Mutating a helical minibinder against a bacterial superoxide dismutase

The binder covered a surface of bacterial superoxide dismutase built from several helices and loops, where aromatic side chains and histidines lay among charged and polar groups.

Target sequence: MFELPKLDYPYDALEPHIDAHTMEIHHLKHHQGYTDKFNAVLEKYPIIGSMPLENIFQKLNDLEIAEPDRQAIRNNGGGYINHKIFWQSMAPEKQIDHELIKEIETSFGSVENFKQQFSDIAKNQFGSGWAWLVRDQNNALKIYSLLNQDSPYTLGHTPIFNLDVWEHAYYLKYQNKRPDYVEAWWNVLKFL

Starting binder: QLDIAELYEEYRQRIEQLFQEAQQRANNQGDGGGDDEDQRRMDEQLLDALFEVEQEQFELLQQ

Predicted starting complex, target first:
Amino acid sequence: MFELPKLDYPYDALEPHIDAHTMEIHHLKHHQGYTDKFNAVLEKYPIIGSMPLENIFQKLNDLEIAEPDRQAIRNNGGGYINHKIFWQSMAPEKQIDHELIKEIETSFGSVENFKQQFSDIAKNQFGSGWAWLVRDQNNALKIYSLLNQDSPYTLGHTPIFNLDVWEHAYYLKYQNKRPDYVEAWWNVLKFL
Amino acid sequence: QLDIAELYEEYRQRIEQLFQEAQQRANNQGDGGGDDEDQRRMDEQLLDALFEVEQEQFELLQQ
Repeated sequence: MFELPKLDYPYDALEPHIDAHTMEIHHLKHHQGYTDKFNAVLEKYPIIGSMPLENIFQKLNDLEIAEPDRQAIRNNGGGYINHKIFWQSMAPEKQIDHELIKEIETSFGSVENFKQQFSDIAKNQFGSGWAWLVRDQNNALKIYSLLNQDSPYTLGHTPIFNLDVWEHAYYLKYQNKRPDYVEAWWNVLKFL
Repeated sequence: QLDIAELYEEYRQRIEQLFQEAQQRANNQGDGGGDDEDQRRMDEQLLDALFEVEQEQFELLQQ
């Protein structure tokens, strides 16, 4: 059984970049909904439900389960883990990761070039989804987007942080202006 | 039968319609709405509707 993660900050802590009403509803209703549906399918498979969270997605295609249930784990479990990563990657005050910054500079030339490329990926994701910074199987930094609730763990990658570009994440404050949301979000990503 | 681009465009139109309806309700209540409780209720209704539309489109893409 997985529980809705607690936030490390109050719902208004990311203002004015992410509005408090969005944070509250996104966490208490949307993330809770994914949590409940994920748990509902895991009740059919207690051994899978006892696995470490990341391992479920790493092994998703190899689990001995019915295909509708695999899809339910992919979608609802994906929604669960993706939002868990999202909340933990943000903070009202920076918690600078100097080693990550060095790796970004090596891989992308500069933090500013990295931010531009990541922002372009987030802005250009067609439809609902997430932008990701991950480590691939060779421990190299990669950026990309994934559709809907797909997880980098299913690709053998290890996520570092993500940005939710589902419309529910920004539409209340930003409407169709996803670029404005992406620009504002850099202020609340804690690592850089 | 619909391709992903057509499903996304229908979804975008429904989201825009939901937002316009919410905006009209806020305008009919005057400046800033009546009180924080009324604005919070309208925000919740919009986000609930957005989420429901998102989940419906997500399920269609899996068929």

The binder's first helix lay against the target's Phe126 to Ser128, Glu167 and Tyr171. Its second ran from the target's His21 and Ile25, past His30, Tyr34 and His168, to Asn75 and Trp166.

All structures and outcomes here were computed by comparing predicted interfaces, and none was measured. Each trial mutated the best binder so far, called the reference, and was judged against it.

Trial 1. E44Y+L47Q left computed binding about the same. On the second helix, Tyr44 gave up the glutamate's salt bridge to the target's Lys29, but packed against His21 and hydrogen-bonded to Glu24. Gln47 lost the leucine's contact with the target's Leu172, while hydrogen-bonding to His30 and the His168 backbone. Gains and losses may have cancelled, and the starting design remained the reference.

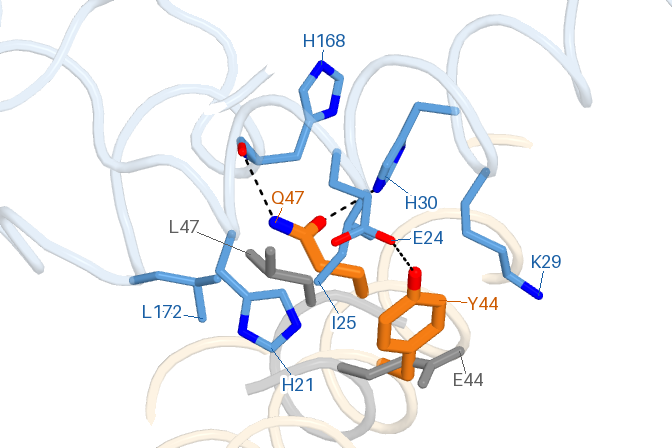
E44Y+L47Q near the target's Ile25, Lys29 and His30, with old side chains gray, new ones orange and target residues blue. The close-ups each come from a single predicted structure, whose polar contacts are dashed; the text follows the consensus of the predictions, so the two can differ.

Trial 2. E16S+L61M made no appreciable difference in silico and was not kept. On the first helix, the short Ser16 lost the glutamate's hydrogen bond to the target's Tyr171. Met61, near the binder's end, picked up the target's Leu147. Either both changes mattered little or they offset each other.

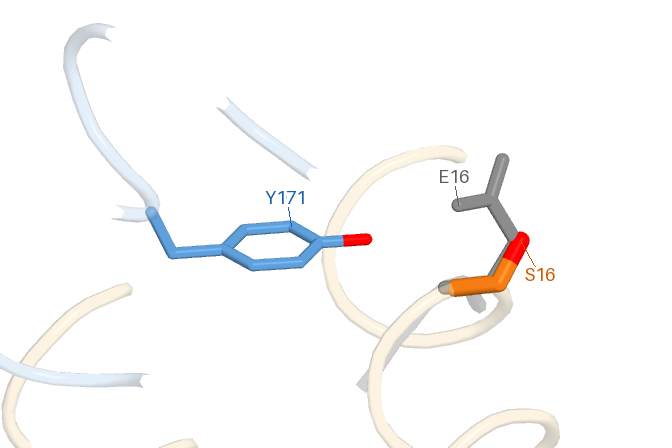
E16S beside the target's Tyr171.

Trial 3. I15L+V53R was predicted to impair binding and was dropped. Ile15 had packed against the target's Tyr171, whereas Val53 had no stable partner. The mutant could not be placed reliably on the target, so its contacts offered no explanation.

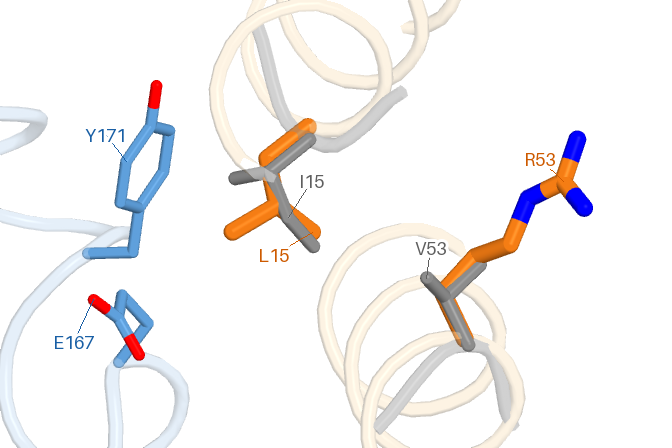
I15L+V53R with the target's Glu167 and Tyr171.

Trial 4. With A5S+F51E, computed binding went down, and the reference stood. Ala5 had touched the target's Phe126, and Phe51 had rested against its His30, Tyr34 and His168. No dependable bound structure emerged. A charged carboxylate is plausibly a poor substitute for a ring among other rings, though the serine may also have contributed.

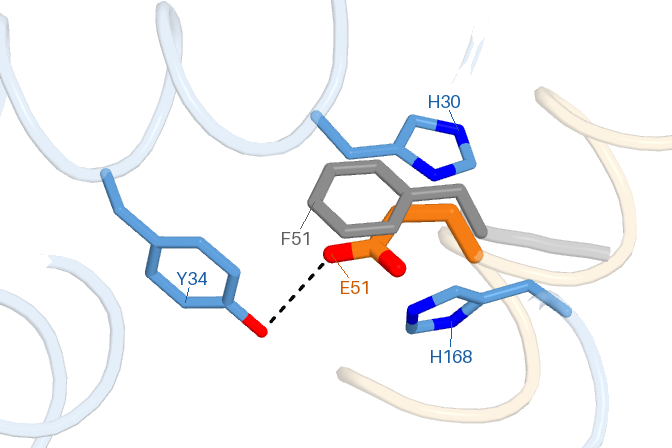
F51E among the target's His30, Tyr34 and His168.

Trial 5. Y11D+F51E underperformed in silico and was discarded. The binder's Tyr11 had hydrogen-bonded to the target's Ser128 and Glu167. Aspartate is much shorter and would bring a negative charge toward that glutamate, while the Phe51 ring was again removed. These explanations remained tentative because the binding arrangement was uncertain.

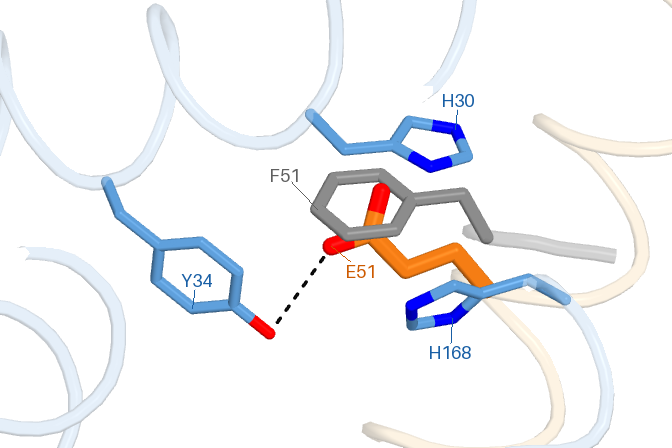
F51E with the target's His30, Tyr34 and His168.

Trial 6. F19Y+L46F was predicted to strengthen binding greatly. Tyr19 preserved the phenylalanine's packing against the target's Tyr171 and Gln175 and added a hydrogen bond to Gln175. On the second helix, Leu46 had only grazed the target's Leu172, but the larger Phe46 reached both Leu172 and Tyr171. Enclosing this patch from both helices probably helped, although the credit could not be divided. Both mutations entered the reference.

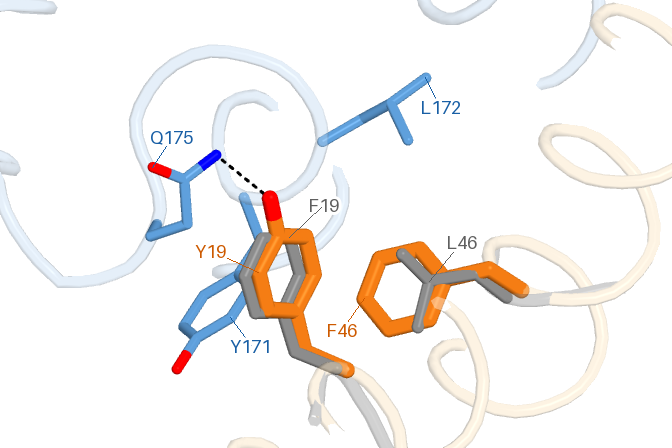
F19Y+L46F around the target's Tyr171, Leu172 and Gln175.

Trial 7. The modelled interaction got weaker with D43E+F51L, which was set aside. Glu43 kept the aspartate's hydrogen bond to the target's His21 but no longer packed against it. Leu51 touched only the target's His30, losing Tyr34 and His168, which suggested that leucine could not cover the same area as a flat ring. The binder's Leu47 and Gln55 also lost hydrogen bonds.

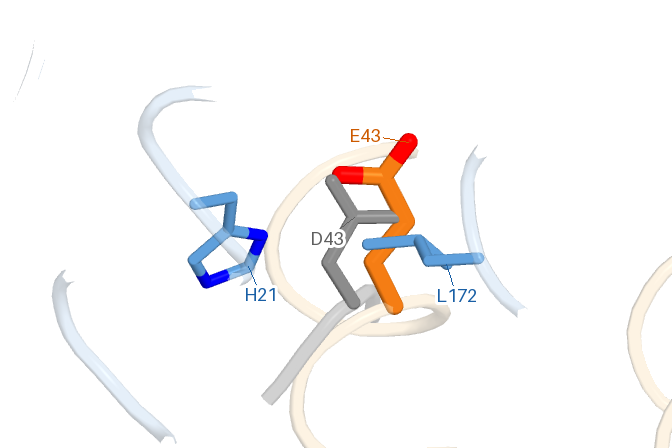
D43E next to the target's His21 and Leu172.

Trial 8. Y8D+R40K had little net effect on computed binding and was not adopted. Asp8 still touched the target's Phe126 but lost the tyrosine's contacts with Gly127 and Glu167. The binder's Arg12 formed a salt bridge to Glu167, perhaps compensating. Lys40, positive like the arginine, preserved the salt bridge to the target's Glu24 and the packing on His21.

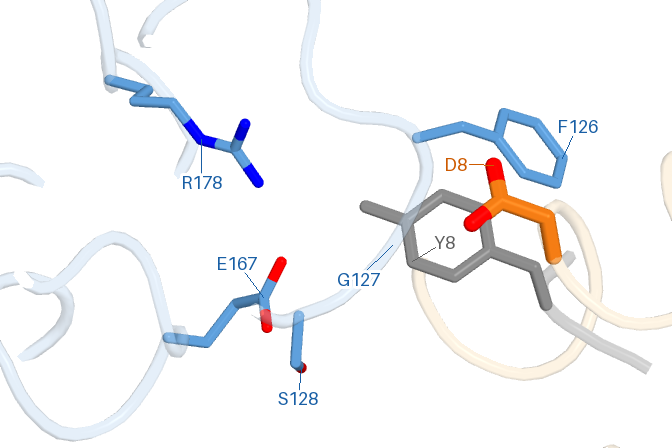
Y8D near the target's Phe126, Gly127 and Glu167.

Trial 9. E44L+L50F was predicted to weaken binding, so the reference stayed. Leu44 packed against the target's His21 and Ile25 but could not form the glutamate's salt bridge to Lys29. Phe50 added the target's Tyr171 to the leucine's contacts with Glu167 and His168, yet the binder's Tyr11 lost both hydrogen bonds. The extra bulk may have disturbed how the first helix sat.

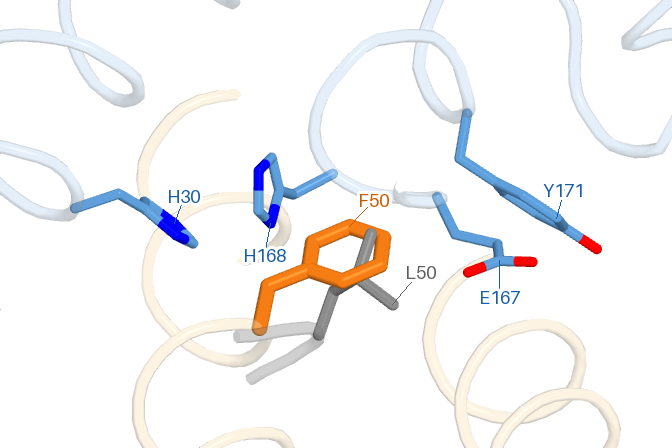
L50F against the target's Glu167, His168 and Tyr171.

Trial 10. Computed binding went down with D36E+L47I, and neither mutation was retained. Position 36 had no consistent target contact as either residue, making position 47 the likelier cause. Ile47 still packed against the target's Ile25 and Leu172, but the backbone hydrogen bond with His30 disappeared. Isoleucine branches closer to the main chain than leucine and may have shifted the local fit.

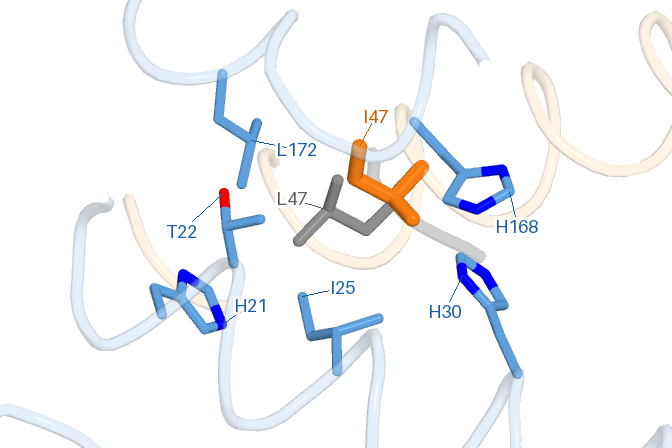
L47I near the target's Ile25, His30 and Leu172.

Trial 11. I15L+E44D was predicted to impair binding and was not carried forward. Leu15 touched the target's Glu167 and Tyr171, just as isoleucine had. Asp44, one carbon shorter than glutamate, hydrogen-bonded to the target's His21 but lost Ile25 and the Lys29 salt bridge. The binder's Leu47 also lost its backbone hydrogen bond with His30. The shortened acid seemed the more probable cause.

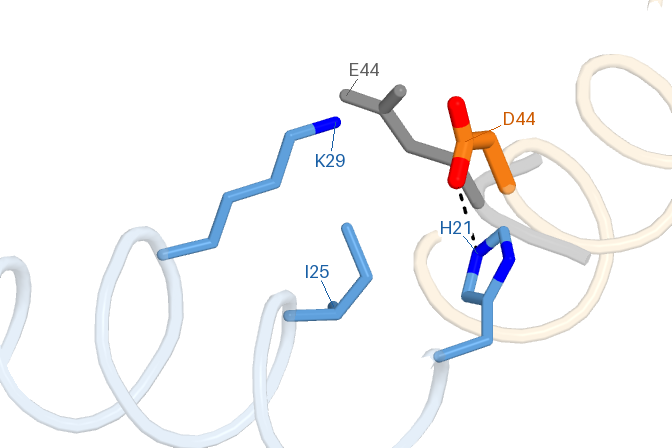
E44D with the target's His21, Ile25 and Lys29.

Trial 12. I15L+F58M outperformed the reference in silico and replaced it. Leu15 kept its predecessor's partners, and the binder's Glu16 again gained a backbone hydrogen bond with the target's Tyr171, as it had in trial 11. Near the end of the second helix, Met58 met the same target residues as phenylalanine: Asn75, Asn148 and Trp166. Its flexible chain may have fitted them better, but the contacts did not clearly explain the gain.

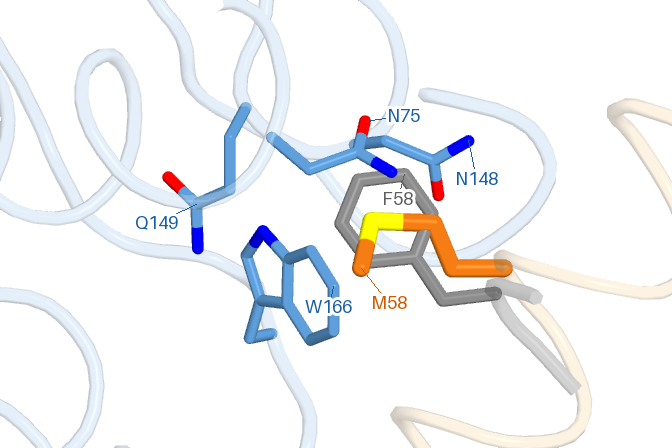
F58M among the target's Asn75, Asn148 and Trp166.

Trial 13. With D43I+F51L, the modelled interaction got much weaker, and the pair was discarded. Ile43 packed against the target's His21 and Leu172 but could not make the aspartate's hydrogen bond to His21. Leu51 touched the target's Lys29 and His30, again losing Tyr34 and His168. The binder's Tyr11 lost both hydrogen bonds as well, suggesting a disturbance that reached the other helix.

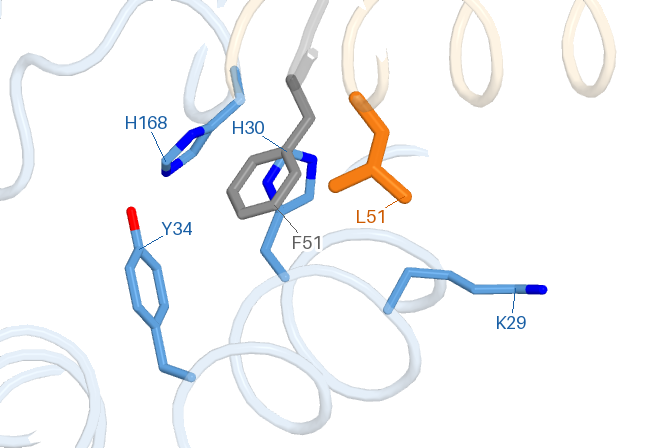
F51L with the target's Lys29, His30, Tyr34 and His168.

Trial 14. Y11H+D43I was predicted to weaken binding, leaving the reference unchanged. The shorter His11 scarcely reached the target's Glu167 and made neither of the tyrosine's hydrogen bonds. Ile43 lost the hydrogen bond to the target's His21 and the packing on Leu172. Either substitution could have accounted for the decline.

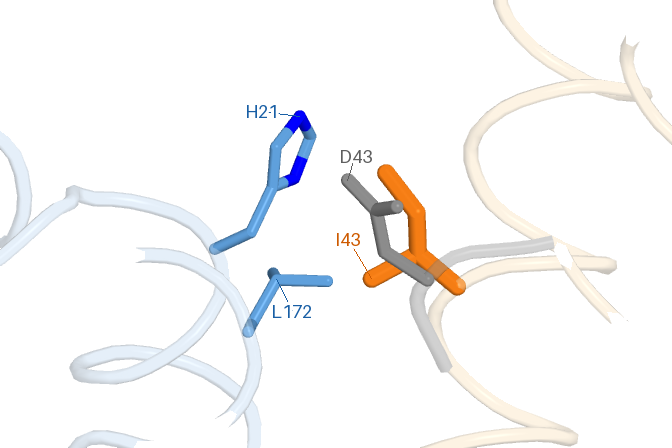
D43I beside the target's His21 and Leu172.

Trial 15. Computed binding went down sharply with D43I+Q55Y, which was not kept. Ile43 lost the same contacts as in trial 14, and the binder's Arg40 again came away from the target's His21. On the second helix, Tyr55 still packed against the target's Tyr34 but exchanged the glutamine's hydrogen bond to it for one to Asn76. The larger drop hinted that tyrosine suited this position poorly.

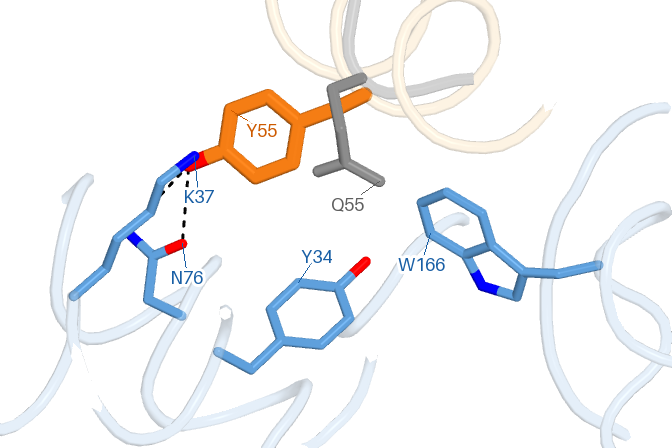
Q55Y near the target's Tyr34, Lys37 and Asn76.

Trial 16. I4P+E16A performed about as well as the reference in silico and was not adopted. At the start of the first helix, where proline is more easily accommodated, Pro4 lost most of the isoleucine's contact with the target's Phe126. Ala16 lost the side-chain hydrogen bond to the target's Tyr171 but kept the backbone one. Together with trial 2, this suggested that the Glu16 side chain was dispensable.

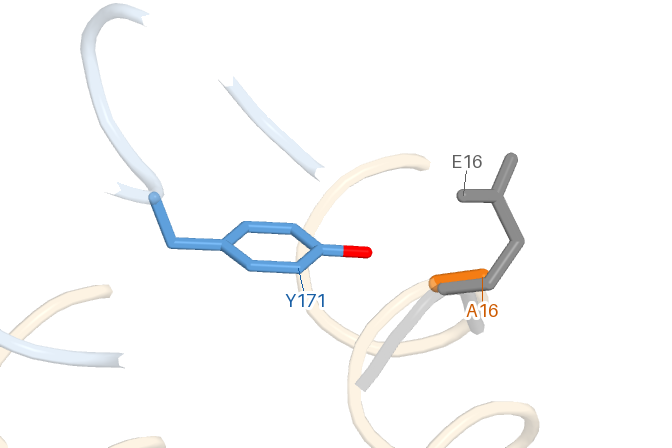
E16A next to the target's Tyr171.

Trial 17. D43I+M58Q underperformed in silico and was dropped. Ile43 once more lacked the hydrogen bond to the target's His21. Gln58 kept the methionine's contact with the target's Trp166 and hydrogen-bonded to Tyr34 and Asn75, but lost Asn148. Since every design containing D43I had declined, the glutamine's own effect remained unclear.

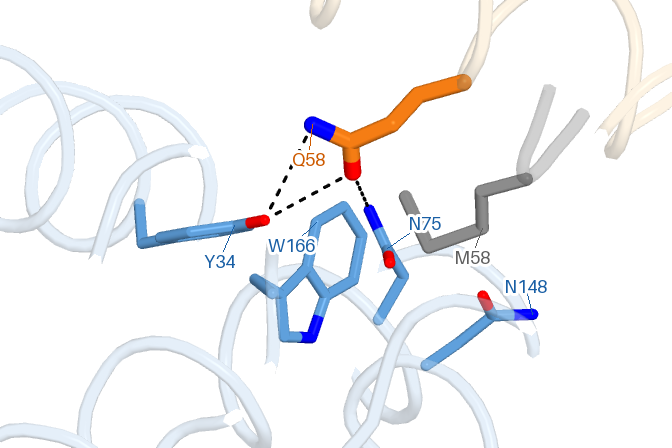
M58Q among the target's Tyr34, Asn75, Asn148 and Trp166.

The best design overall came from trial 12 and carried I15L+F19Y+L46F+F58M. Its interface was modelled with confidence, and its predicted binding was far stronger than that of the starting design.

Final binder: QLDIAELYEEYRQRLEQLYQEAQQRANNQGDGGGDDEDQRRMDEQFLDALFEVEQEQMELLQQ

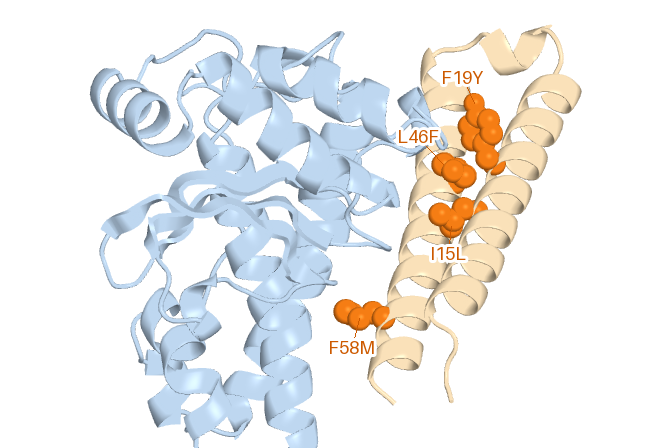
The final complex, with the target pale blue, the binder pale orange and side chains that differ from the start as orange spheres.

The predictions favored a binder that surrounded the target's Tyr171 and Leu172 with aromatic side chains: Tyr19, whose hydroxyl also bonded to Gln175, together with Phe46. They also favored the pairing of Leu15 against the target's Tyr171 with a flexible Met58 against its Trp166. Mutations always came in pairs, so preferences at single positions remained inferences.

The binder's Phe51 appeared to supply a broad ring for the target's His30, Tyr34 and His168. Tyr11 offered a long-reaching hydroxyl to the target's Ser128 and Glu167, and Asp43 a short hydrogen-bonding group to its His21. Every design that replaced one of these three fared worse. Positions 4, 8, 16, 40 and 61 seemed more tolerant.

The predictions argued against leucine or glutamate at binder position 51, shorter residues at 11, and isoleucine or glutamate at 43. More tentatively, they disfavored bulkier rings at 50 and 55, isoleucine at 47, and aspartate or leucine at 44, where the longer, polar glutamate and tyrosine could each reach a charged partner on the target.